A nanobody against an Undibacterium phosphate-binding protein

An arginine on a loop between two helical stretches is the landmark of this site, with more arginines, a tyrosine and several leucines nearby. The target is the phosphate ABC transporter substrate-binding protein of Undibacterium, possibly just one domain of it, and the binder is a 112-residue nanobody. All structures and binding effects here are computed, not measured.

Target: MATIKTSYAVLLLVLSLSSNVCAYGQSSIAVVVNEKSEITSLSREELAAVYLGNLSSKVGTRELKPVDMEESETRDKFYQNLLGRSRNQMHAYWSRLVFTNRARPPKEYREEIIVDTLLANTSAIAYLPQSQVKPGMRVLLVIN

Starting nanobody: EVQLVESGGGLVQAGGSLRLSCVASGILISNNLLAWYRQPPGNERDWVATIVTEIKLYADSVKGRFTVSRDNAKNTLYLQMNSLEPEDTATYYCWDEDNDIWGQGTLVTVSS

Backbone model:
């Protein structure tokens, strides 16, 4: 009489692959113009002046038309990294300036049409993930 | 009580210099968007300068002559005004945009 002992030792080795996934989504933000634009360089201060609606831009003619992005991760990174300001802080800023008739905010577009908008307008300046830069654009600076 | 208090205004000859201070109490101004405005007699408030993070912005009329700065340890915003002109005569106000608070102003008079 042979007694077979069957041990069900289910050793669940949970290999916790703690994937410290290096997020490939941490792309830099490129600030771009149409390659036919007369603007070939821009400082961070000039960029800030354009997106804050201040009159002291070195582009001096106010020829640049800033393009903004509808609420998105890319927009939040842009304002946080350039100005250290949250979504709500930028909303409050523009609400005050519009209410006092001192400036108007940049026109907002959905992220997926920013490229086409920029390529269609030689006076536009925009920002987008650096991976989305296309032929026909000139990169003025990169915001990390 | 939360307030901003400007000081350092006064009478100065054309070509002279002044340093304005704006001391905040009841709030911290570090990392805030701060600005200087001025109101010439009988006119509206005009933007002069903004500081946010390390970025400093200036109206064209004052660029190269005025410098905005902040000292977070003293909770104070500054405006250094050099090469003053009679057209700079105004009451100068500081503004904390984050809290939407204005100071009561300091008068600067530039004589010819």
């Amino acid at each position: 009489m042979a007694t077979i002992k069957t041990s069900y030792a289910v050793l669940l080795l949970v290999l916790s692959l703690s994937s410290n996934v290096c997020a490939y989504g941490q792309s830099s933000i490129a600030v771009v113009v149409n390659e036919k634009s007369e603007i070939t360089s821009l400082s961070r201060e000039e960029l800030a002046a354009v997106y804050l609606g201040n009159l002291s831009s070195k582009v001096g003619t106010r020829e640049l038309k800033p393009v903004d992005m509808e609420e998105s991760e890319t927009r939040d990174k842009f304002y946080q990294n350039l100005l250290g300001r949250s979504r709500n802080q930028m909303h409050a800023y523009w609400s005050r300036l519009v209410f006092t008739n001192r400036a108007r905010p940049p026109k907002e577009y959905r992220e997926e049409i920013i490229v086409d908008t920029l390529l269609a307008n030689t006076s536009a300046i925009a920002y987008l993930p650096q991976s989305q830069v296309k032929p026909g654009m000139r990169v003025l600076l990169v915001i990390n | 009580e939360v307030q901003l208090v400007e000081s350092g205004g006064g009478l100065v000859q054309a070509g002279g210099s002044l340093r304005l201070s704006c001391v905040a109490s009841g709030i911290l101004i570090s990392n805030n968007l701060l600005a200087w405005y001025r109101q010439p007699p009988g006119n509206e408030r005009d933007w002069v300068a903004t500081i946010v993070t390390e970025i400093k912005l200036y109206a064209d009329s004052v660029k190269g002559r005025f410098t905005v700065s902040r000292d977070n340890a003293k909770n104070t915003l500054y405006l250094q005004m050099n090469s003053l002109e009679p057209e700079d005569t105004a009451t100068y106000y500081c503004w904390d945009e984050d809290n939407d608070i204005w100071g009561q102003g300091t008068l600067v008079t530039v004589s010819s």

Numbering runs sequentially along each chain, without an antibody scheme. That arginine is the target's Arg85, and the nanobody reaches it with all three CDR loops. Each mutant is built on and compared with the working design, the best so far.

1. Three CDR2 mutations come together: valine 52 to methionine, leucine 57 to isoleucine and tyrosine 58 to arginine. Val52 rests on the target's Leu83 and Arg85, Leu57 on its Glu45 and Ala49, and Tyr58 makes no steady contact. The mutant scores far below the starting design. No reliable pose emerges; the longer methionine may crowd a snug spot, but any of the three could be responsible.

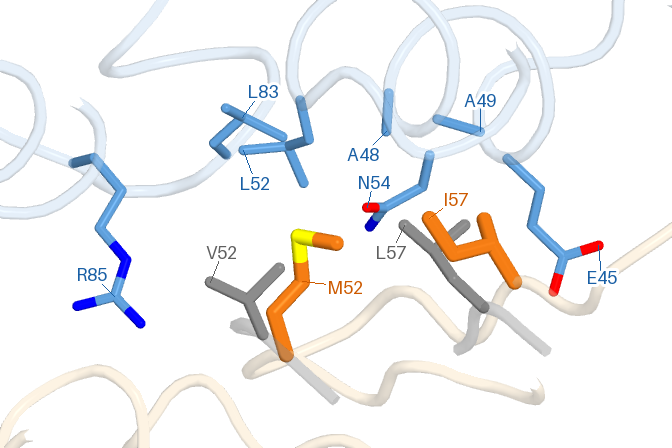
Leucine 57 to isoleucine and valine 52 to methionine near the target's Glu45, Ala49, Leu83 and Arg85, with old side chains gray, new ones orange and target residues blue. Here and below, any dashes link polar atoms that lie close in one sampled model; the text counts only contacts that most of the models share.

2. Threonine 50 to valine alters a residue that grazes the target's Asn54, while valine 52 to alanine trims the side chain lying on its Leu83 and Arg85. The pair is predicted to diminish binding greatly. The complex cannot be modelled with confidence, perhaps because alanine covers too little of Leu83.

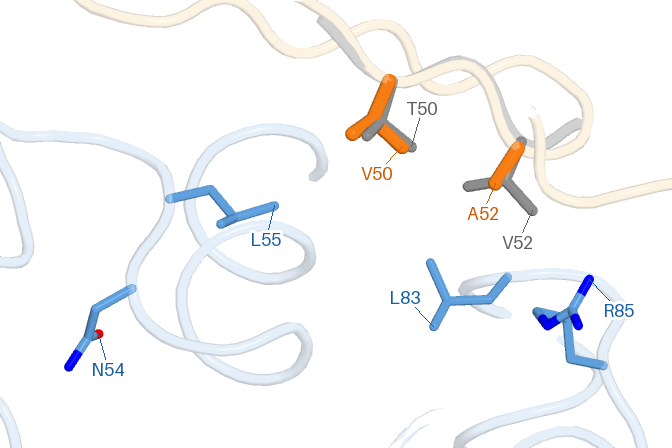
Valine 52 to alanine and threonine 50 to valine, with the target's Asn54, Leu83 and Arg85.

3. Asparagine 31 to isoleucine, in CDR1, accompanies valine 52 to glycine. Asn31 only brushes the target's Arg85, which Val52 contacts along with Leu83. This mutant scores far below the working design and has no dependable pose. Larger and smaller residues at 52 have both fared badly, suggesting that valine's size fits, though it is never changed alone.

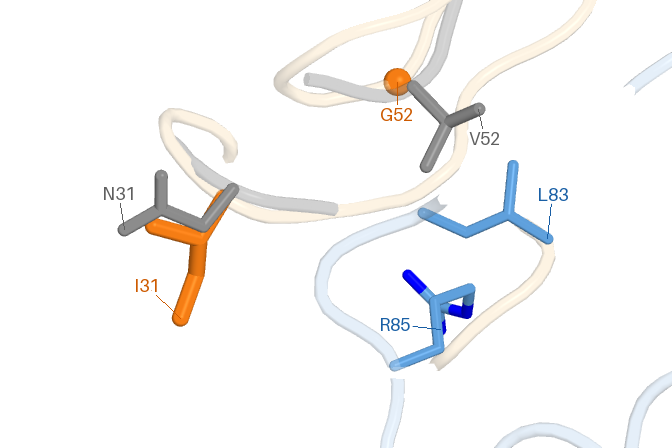
Valine 52 to glycine and asparagine 31 to isoleucine, laid onto the earlier pose by the target's Leu83 and Arg85.

4. The mutations are leucine 57 to tyrosine, tyrosine 58 to arginine and alanine 59 to valine. Of the old residues, only Leu57 steadily touches the target, at Glu45 and Ala49. Predicted binding is sharply diminished. The placement is uncertain, so it is only a guess that an aromatic ring is too bulky against this helix.

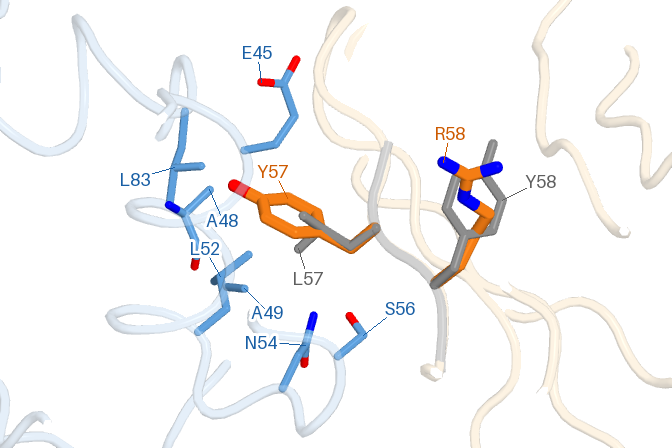
Leucine 57 to tyrosine and tyrosine 58 to arginine, overlaid on the earlier pose near the target's Glu45, Ala49 and Asn54.

5. Tyrosine 58 to threonine, at a position without steady contact, joins aspartate 98 to tyrosine and aspartate 100 to tryptophan in CDR3. Asp98 forms a salt bridge with the target's Arg85 and a hydrogen bond with its Gln89; Asp100 pairs with its Arg96. The result scores far below the working design. No convincing pose is found, plausibly because two charges that complement arginines give way to large neutral rings.

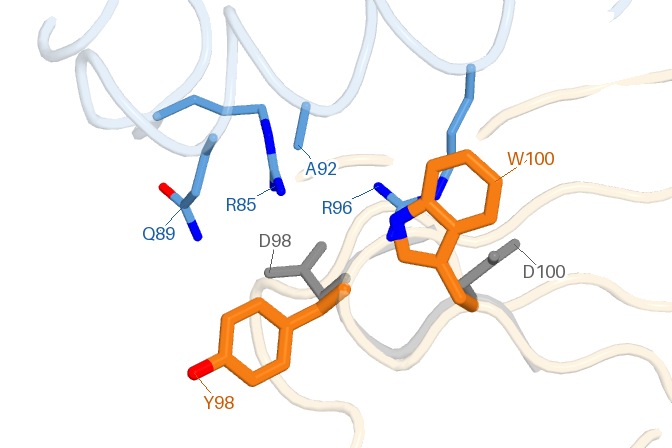
Aspartate 98 to tyrosine and aspartate 100 to tryptophan, set on the earlier pose beside the target's Arg85, Gln89 and Arg96.

6. This mutant combines asparagine 32 to leucine, leucine 33 to tyrosine and tyrosine 58 to phenylalanine. Asn32 skims the target's Arg85, Leu33 sits against its Arg85 and Tyr93, and Tyr58 has no regular partner. Together they are predicted to diminish binding severely. The pose is unresolved; tyrosine may not fit the space that leucine fills.

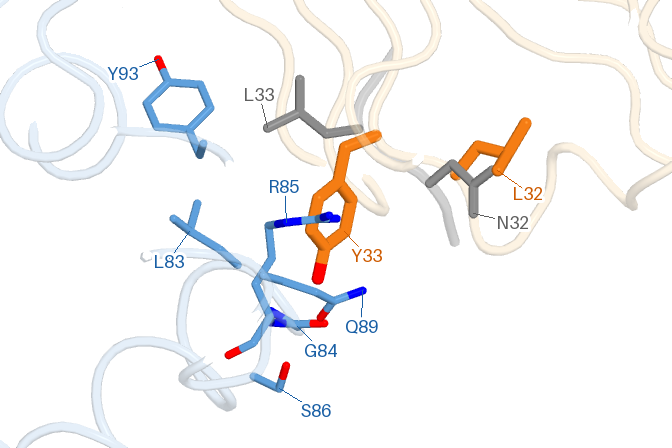
Leucine 33 to tyrosine and asparagine 32 to leucine, superimposed on the earlier pose at the target's Arg85 and Tyr93.

7. Lysine 56 to arginine is paired with aspartate 100 to glutamine. Lys56 lightly touches the target's Glu45, and Asp100 lies against its Arg96 in a salt bridge. The mutant scores above the working design and replaces it. Arg56 remains marginal, and Gln100 keeps the packing without the charge pair. The nanobody's Asn31 gains a backbone hydrogen bond to Arg85, and its Trp47 moves from the target's Asn54 to Leu55. However, its Leu33 loses Arg85 and its Tyr37 loses a hydrogen bond to the target's Arg102. These trades do not clearly explain the gain.

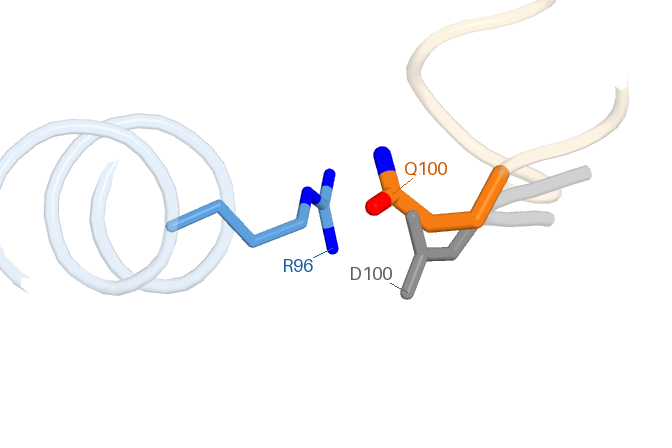
Aspartate 100 to glutamine beside the target's Arg96.

8. Leucine 57 to isoleucine comes with alanine 59 to methionine. Leu57 leans on the target's Glu45 and Ala49, while Ala59 just reaches its Ser56. The pair is predicted to boost binding, and both are kept. Ile57 retains those contacts and adds the target's Asn54; Met59 finds no steady partner. The nanobody's Trp47 returns to Asn54 and its Trp95 meets the target's Arg96, as its Glu97 and Gln100 loosen their hold on that arginine. Branched isoleucine may suit the helix surface, so the first mutant's trouble probably lay in its other mutations.

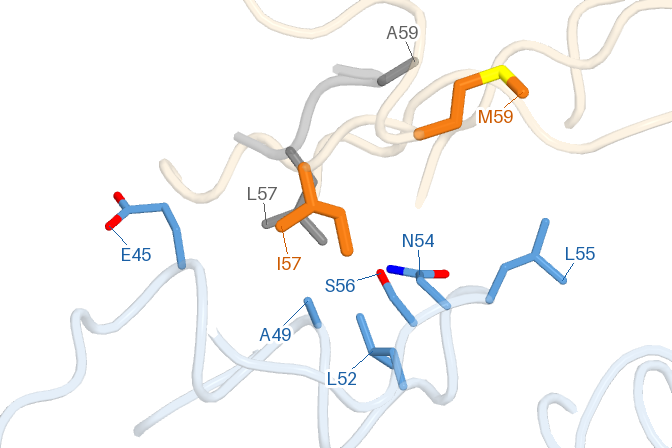
Leucine 57 to isoleucine and alanine 59 to methionine, with the target's Glu45, Ala49, Asn54 and Ser56.

9. Next come leucine 28 to threonine, isoleucine 55 to leucine and the reversion of glutamine 100 to aspartate. Leu28 has no steady contact, Ile55 touches the target's Glu45, Ala48 and Leu82, and Gln100 now hardly reaches its Arg96. Scoring above the working design, this mutant takes its place. Thr28 stays off the interface, the nanobody's Leu55 lies on the target's Arg44 and Glu45, and Ile57 exchanges Asn54 for Ala48. Asp100 restores the salt bridge and Tyr37 bonds to Arg102 again, although the recent Asn31 and Trp95 contacts go. The recovered polar pairs may help, but no single mutation can take the credit.

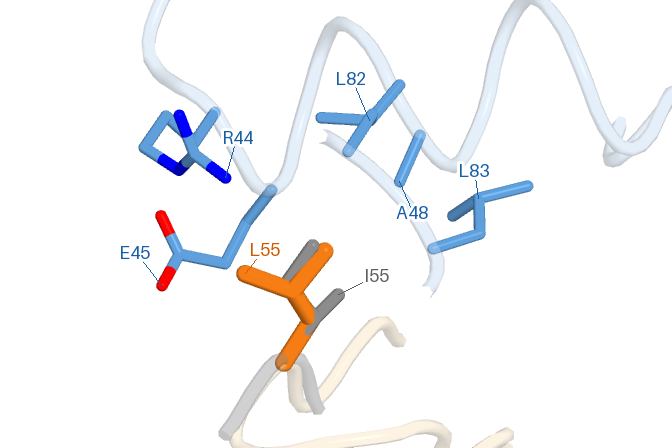
Isoleucine 55 to leucine among the target's Arg44, Glu45, Ala48 and Leu82.

10. Leucine 33 to threonine changes the residue against the target's Arg85 and Tyr93, and tyrosine 58 to phenylalanine removes a hydroxyl with no steady target partner. The mutant scores far below the working design. It has no trustworthy pose. Threonine may be too short and polar, though Tyr58 could also matter by supporting the nanobody's own structure.

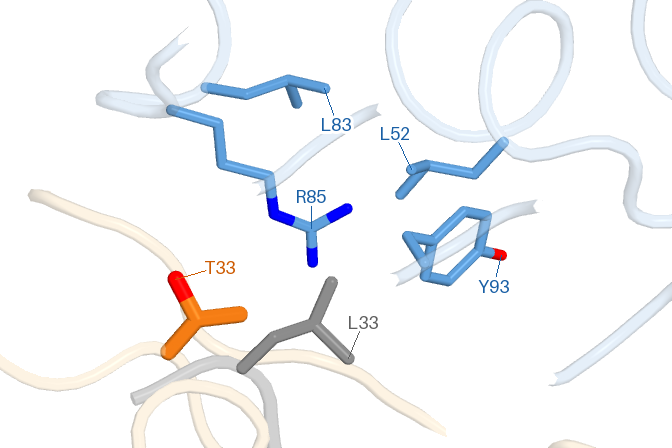
Leucine 33 to threonine near the target's Leu52, Arg85 and Tyr93.

11. Here leucine 33 to tyrosine accompanies tryptophan 95 to phenylalanine. Leu33 contacts the target's Arg85 and Tyr93, and Trp95, in CDR3, covers its Leu97 and Arg102. A large loss of binding is predicted. The model settles on no firm placement, possibly because one side chain outgrows its space while the other covers less surface.

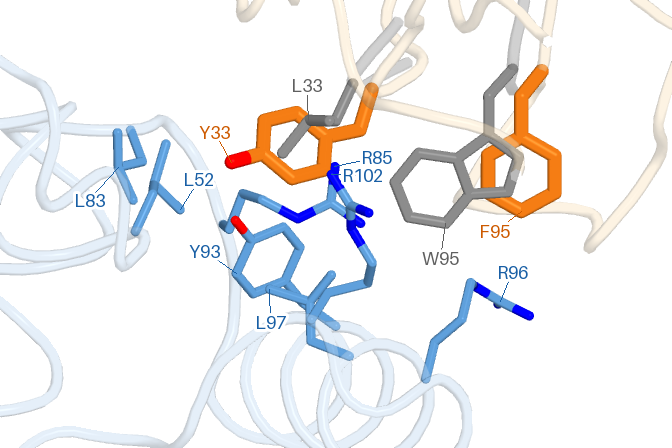
Leucine 33 to tyrosine and tryptophan 95 to phenylalanine, with the target's Arg85, Tyr93, Leu97 and Arg102.

12. The mutations are asparagine 32 to glutamate, tryptophan 95 to glutamine and aspartate 98 to glutamine. On the target, Asn32 grazes Arg85, Trp95 rests on Leu97 and Arg102, and Asp98 bonds to Arg85 and Gln89. This combination scores far below the working design. The pose shifts: Glu32 stays peripheral, Gln95 makes no steady contact, and Gln98 touches Gln89 and holds Arg85 by a hydrogen bond instead of a salt bridge. The nanobody's Tyr37 and Glu97 also lose hydrogen bonds. Giving up both a ring and a charge probably loosens CDR3.

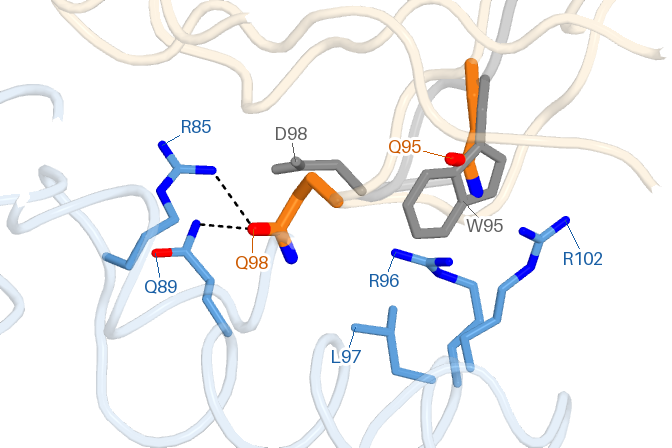
Aspartate 98 to glutamine and tryptophan 95 to glutamine, with the target's Arg85, Gln89, Leu97 and Arg102.

13. Aspartate 98 to glutamate and aspartate 100 to valine alter the partners of the target's Arg85 and Gln89, and of its Arg96, respectively. They are predicted to diminish binding greatly. Glu98 keeps the charge yet makes no steady contact, Val100 only packs against Arg96, and Tyr37 loses its bond to Arg102. Position 98 seems to need aspartate's length as well as its charge.

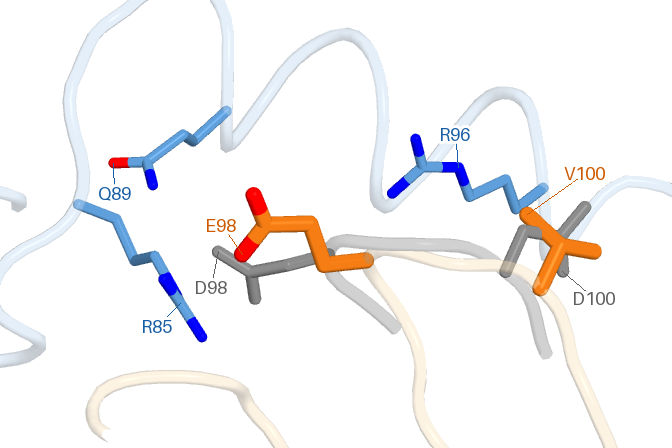
Aspartate 98 to glutamate and aspartate 100 to valine, with the target's Arg85, Gln89 and Arg96.

14. Leucine 33 to lysine and tryptophan 95 to aspartate put charges where the old residues meet the target's Arg85 and Tyr93, and its Leu97 and Arg102. The mutant scores far below the working design. With no credible pose, the reasons are conjecture: lysine may repel Arg85, and aspartate cannot cover Leu97 as a broad ring does.

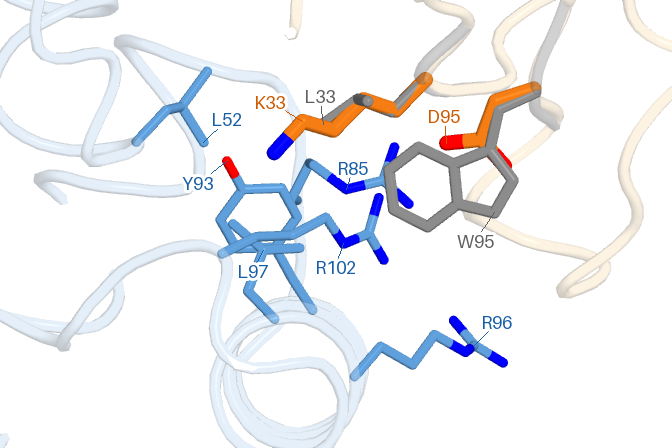
Leucine 33 to lysine and tryptophan 95 to aspartate, laid onto the earlier pose near the target's Arg85, Tyr93, Leu97 and Arg102.

15. Tyrosine 58 to valine joins aspartate 98 to lysine and aspartate 100 to isoleucine. Tyr58 lacks a steady partner, while the aspartates pair with the target's Arg85 and Arg96. Predicted binding is again much diminished. Neither Val58 nor Lys98 makes steady contact, and Ile100 merely lies against Arg96. The nanobody's Tyr37, Trp95 and Glu97 all lose interactions. Removing both salt bridges and adding a positive charge probably suits this basic surface poorly.

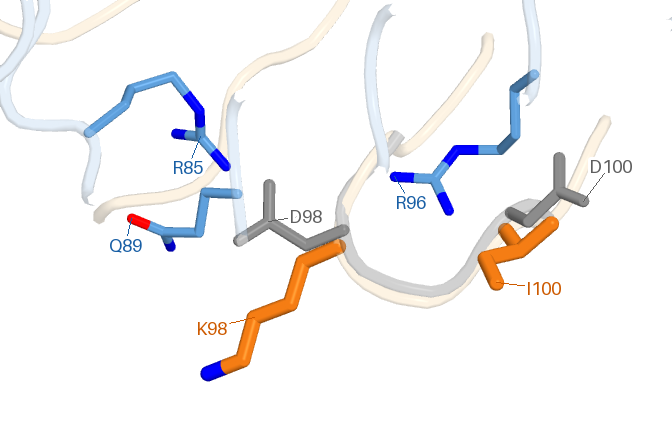
Aspartate 98 to lysine and aspartate 100 to isoleucine, with the target's Arg85, Gln89 and Arg96.

16. This mutant carries leucine 33 to isoleucine, threonine 53 to glutamine and arginine 56 to leucine. On the target, Leu33 contacts Arg85 and Tyr93, Thr53 rests on Leu83, and Arg56 brushes Glu45. It scores far below the working design. Ile33 keeps Arg85 but loses Tyr93, Gln53 adds the target's Gly84, and Leu56 stays marginal. The nanobody's Asn31 and Trp95 gain contacts, while Tyr37 loses its bond to Arg102. Leucine's reach to Tyr93 may matter, though these modest changes do not fully explain so large a drop.

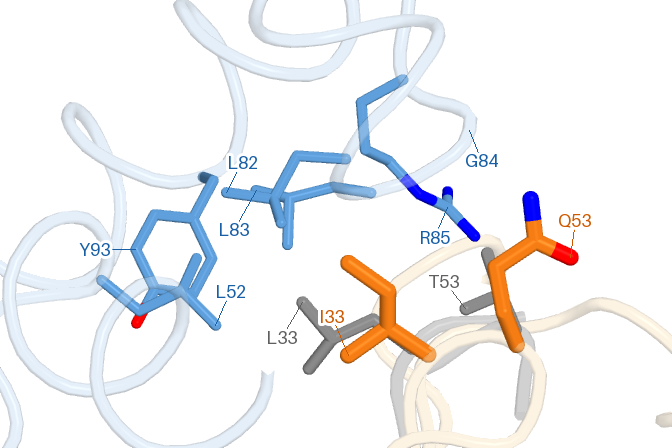
Threonine 53 to glutamine and leucine 33 to isoleucine, with the target's Leu83, Gly84, Arg85 and Tyr93.

The best design is the ninth mutant, which scores far above the start and has a confidently predicted interface. It carries leucine 28 to threonine, isoleucine 55 to leucine, lysine 56 to arginine, leucine 57 to isoleucine and alanine 59 to methionine.

Final nanobody: EVQLVESGGGLVQAGGSLRLSCVASGITISNNLLAWYRQPPGNERDWVATIVTELRIYMDSVKGRFTVSRDNAKNTLYLQMNSLEPEDTATYYCWDEDNDIWGQGTLVTVSS

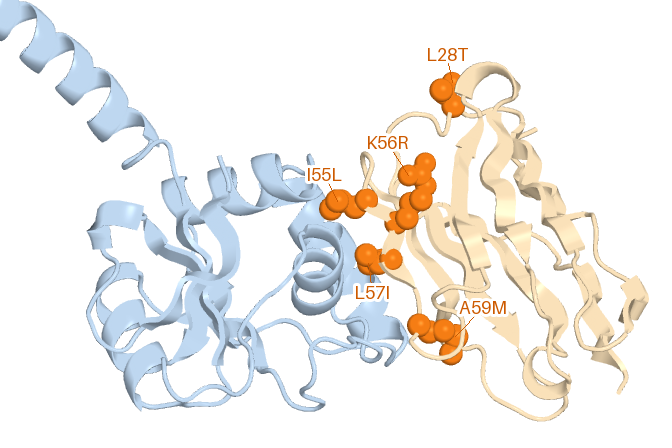
The final complex, with the target pale blue, the nanobody pale orange and side chains that differ from the start as orange spheres.

For this target, the predictions favor an acidic CDR3 facing the arginines. The nanobody's Glu97 bridges the target's Arg85 and Arg96 and bonds to its Tyr93 backbone, Asp98 holds Arg85 and Gln89, and Asp100 pairs with Arg96, although glutamine is tolerated at 100. Aromatic residues suit the target's Arg102: Tyr37 hydrogen-bonds to it, and Trp95 covers it along with Leu97.

Around these, the predictions favor medium-sized, mostly aliphatic side chains: Leu33 against the target's Arg85 and Tyr93, Val52 and Thr53 on its Leu83, and Leu55 and Ile57 along the helix from Arg44 to Ala49. They argue against resizing position 52, replacing Leu33, Trp95 or Asp98, putting hydrophobic residues at 100, or adding positive charge near Arg85. Every mutant that replaces Tyr58 also does badly, despite its lack of steady contact. Since mutations always come in groups, each of these preferences remains an inference.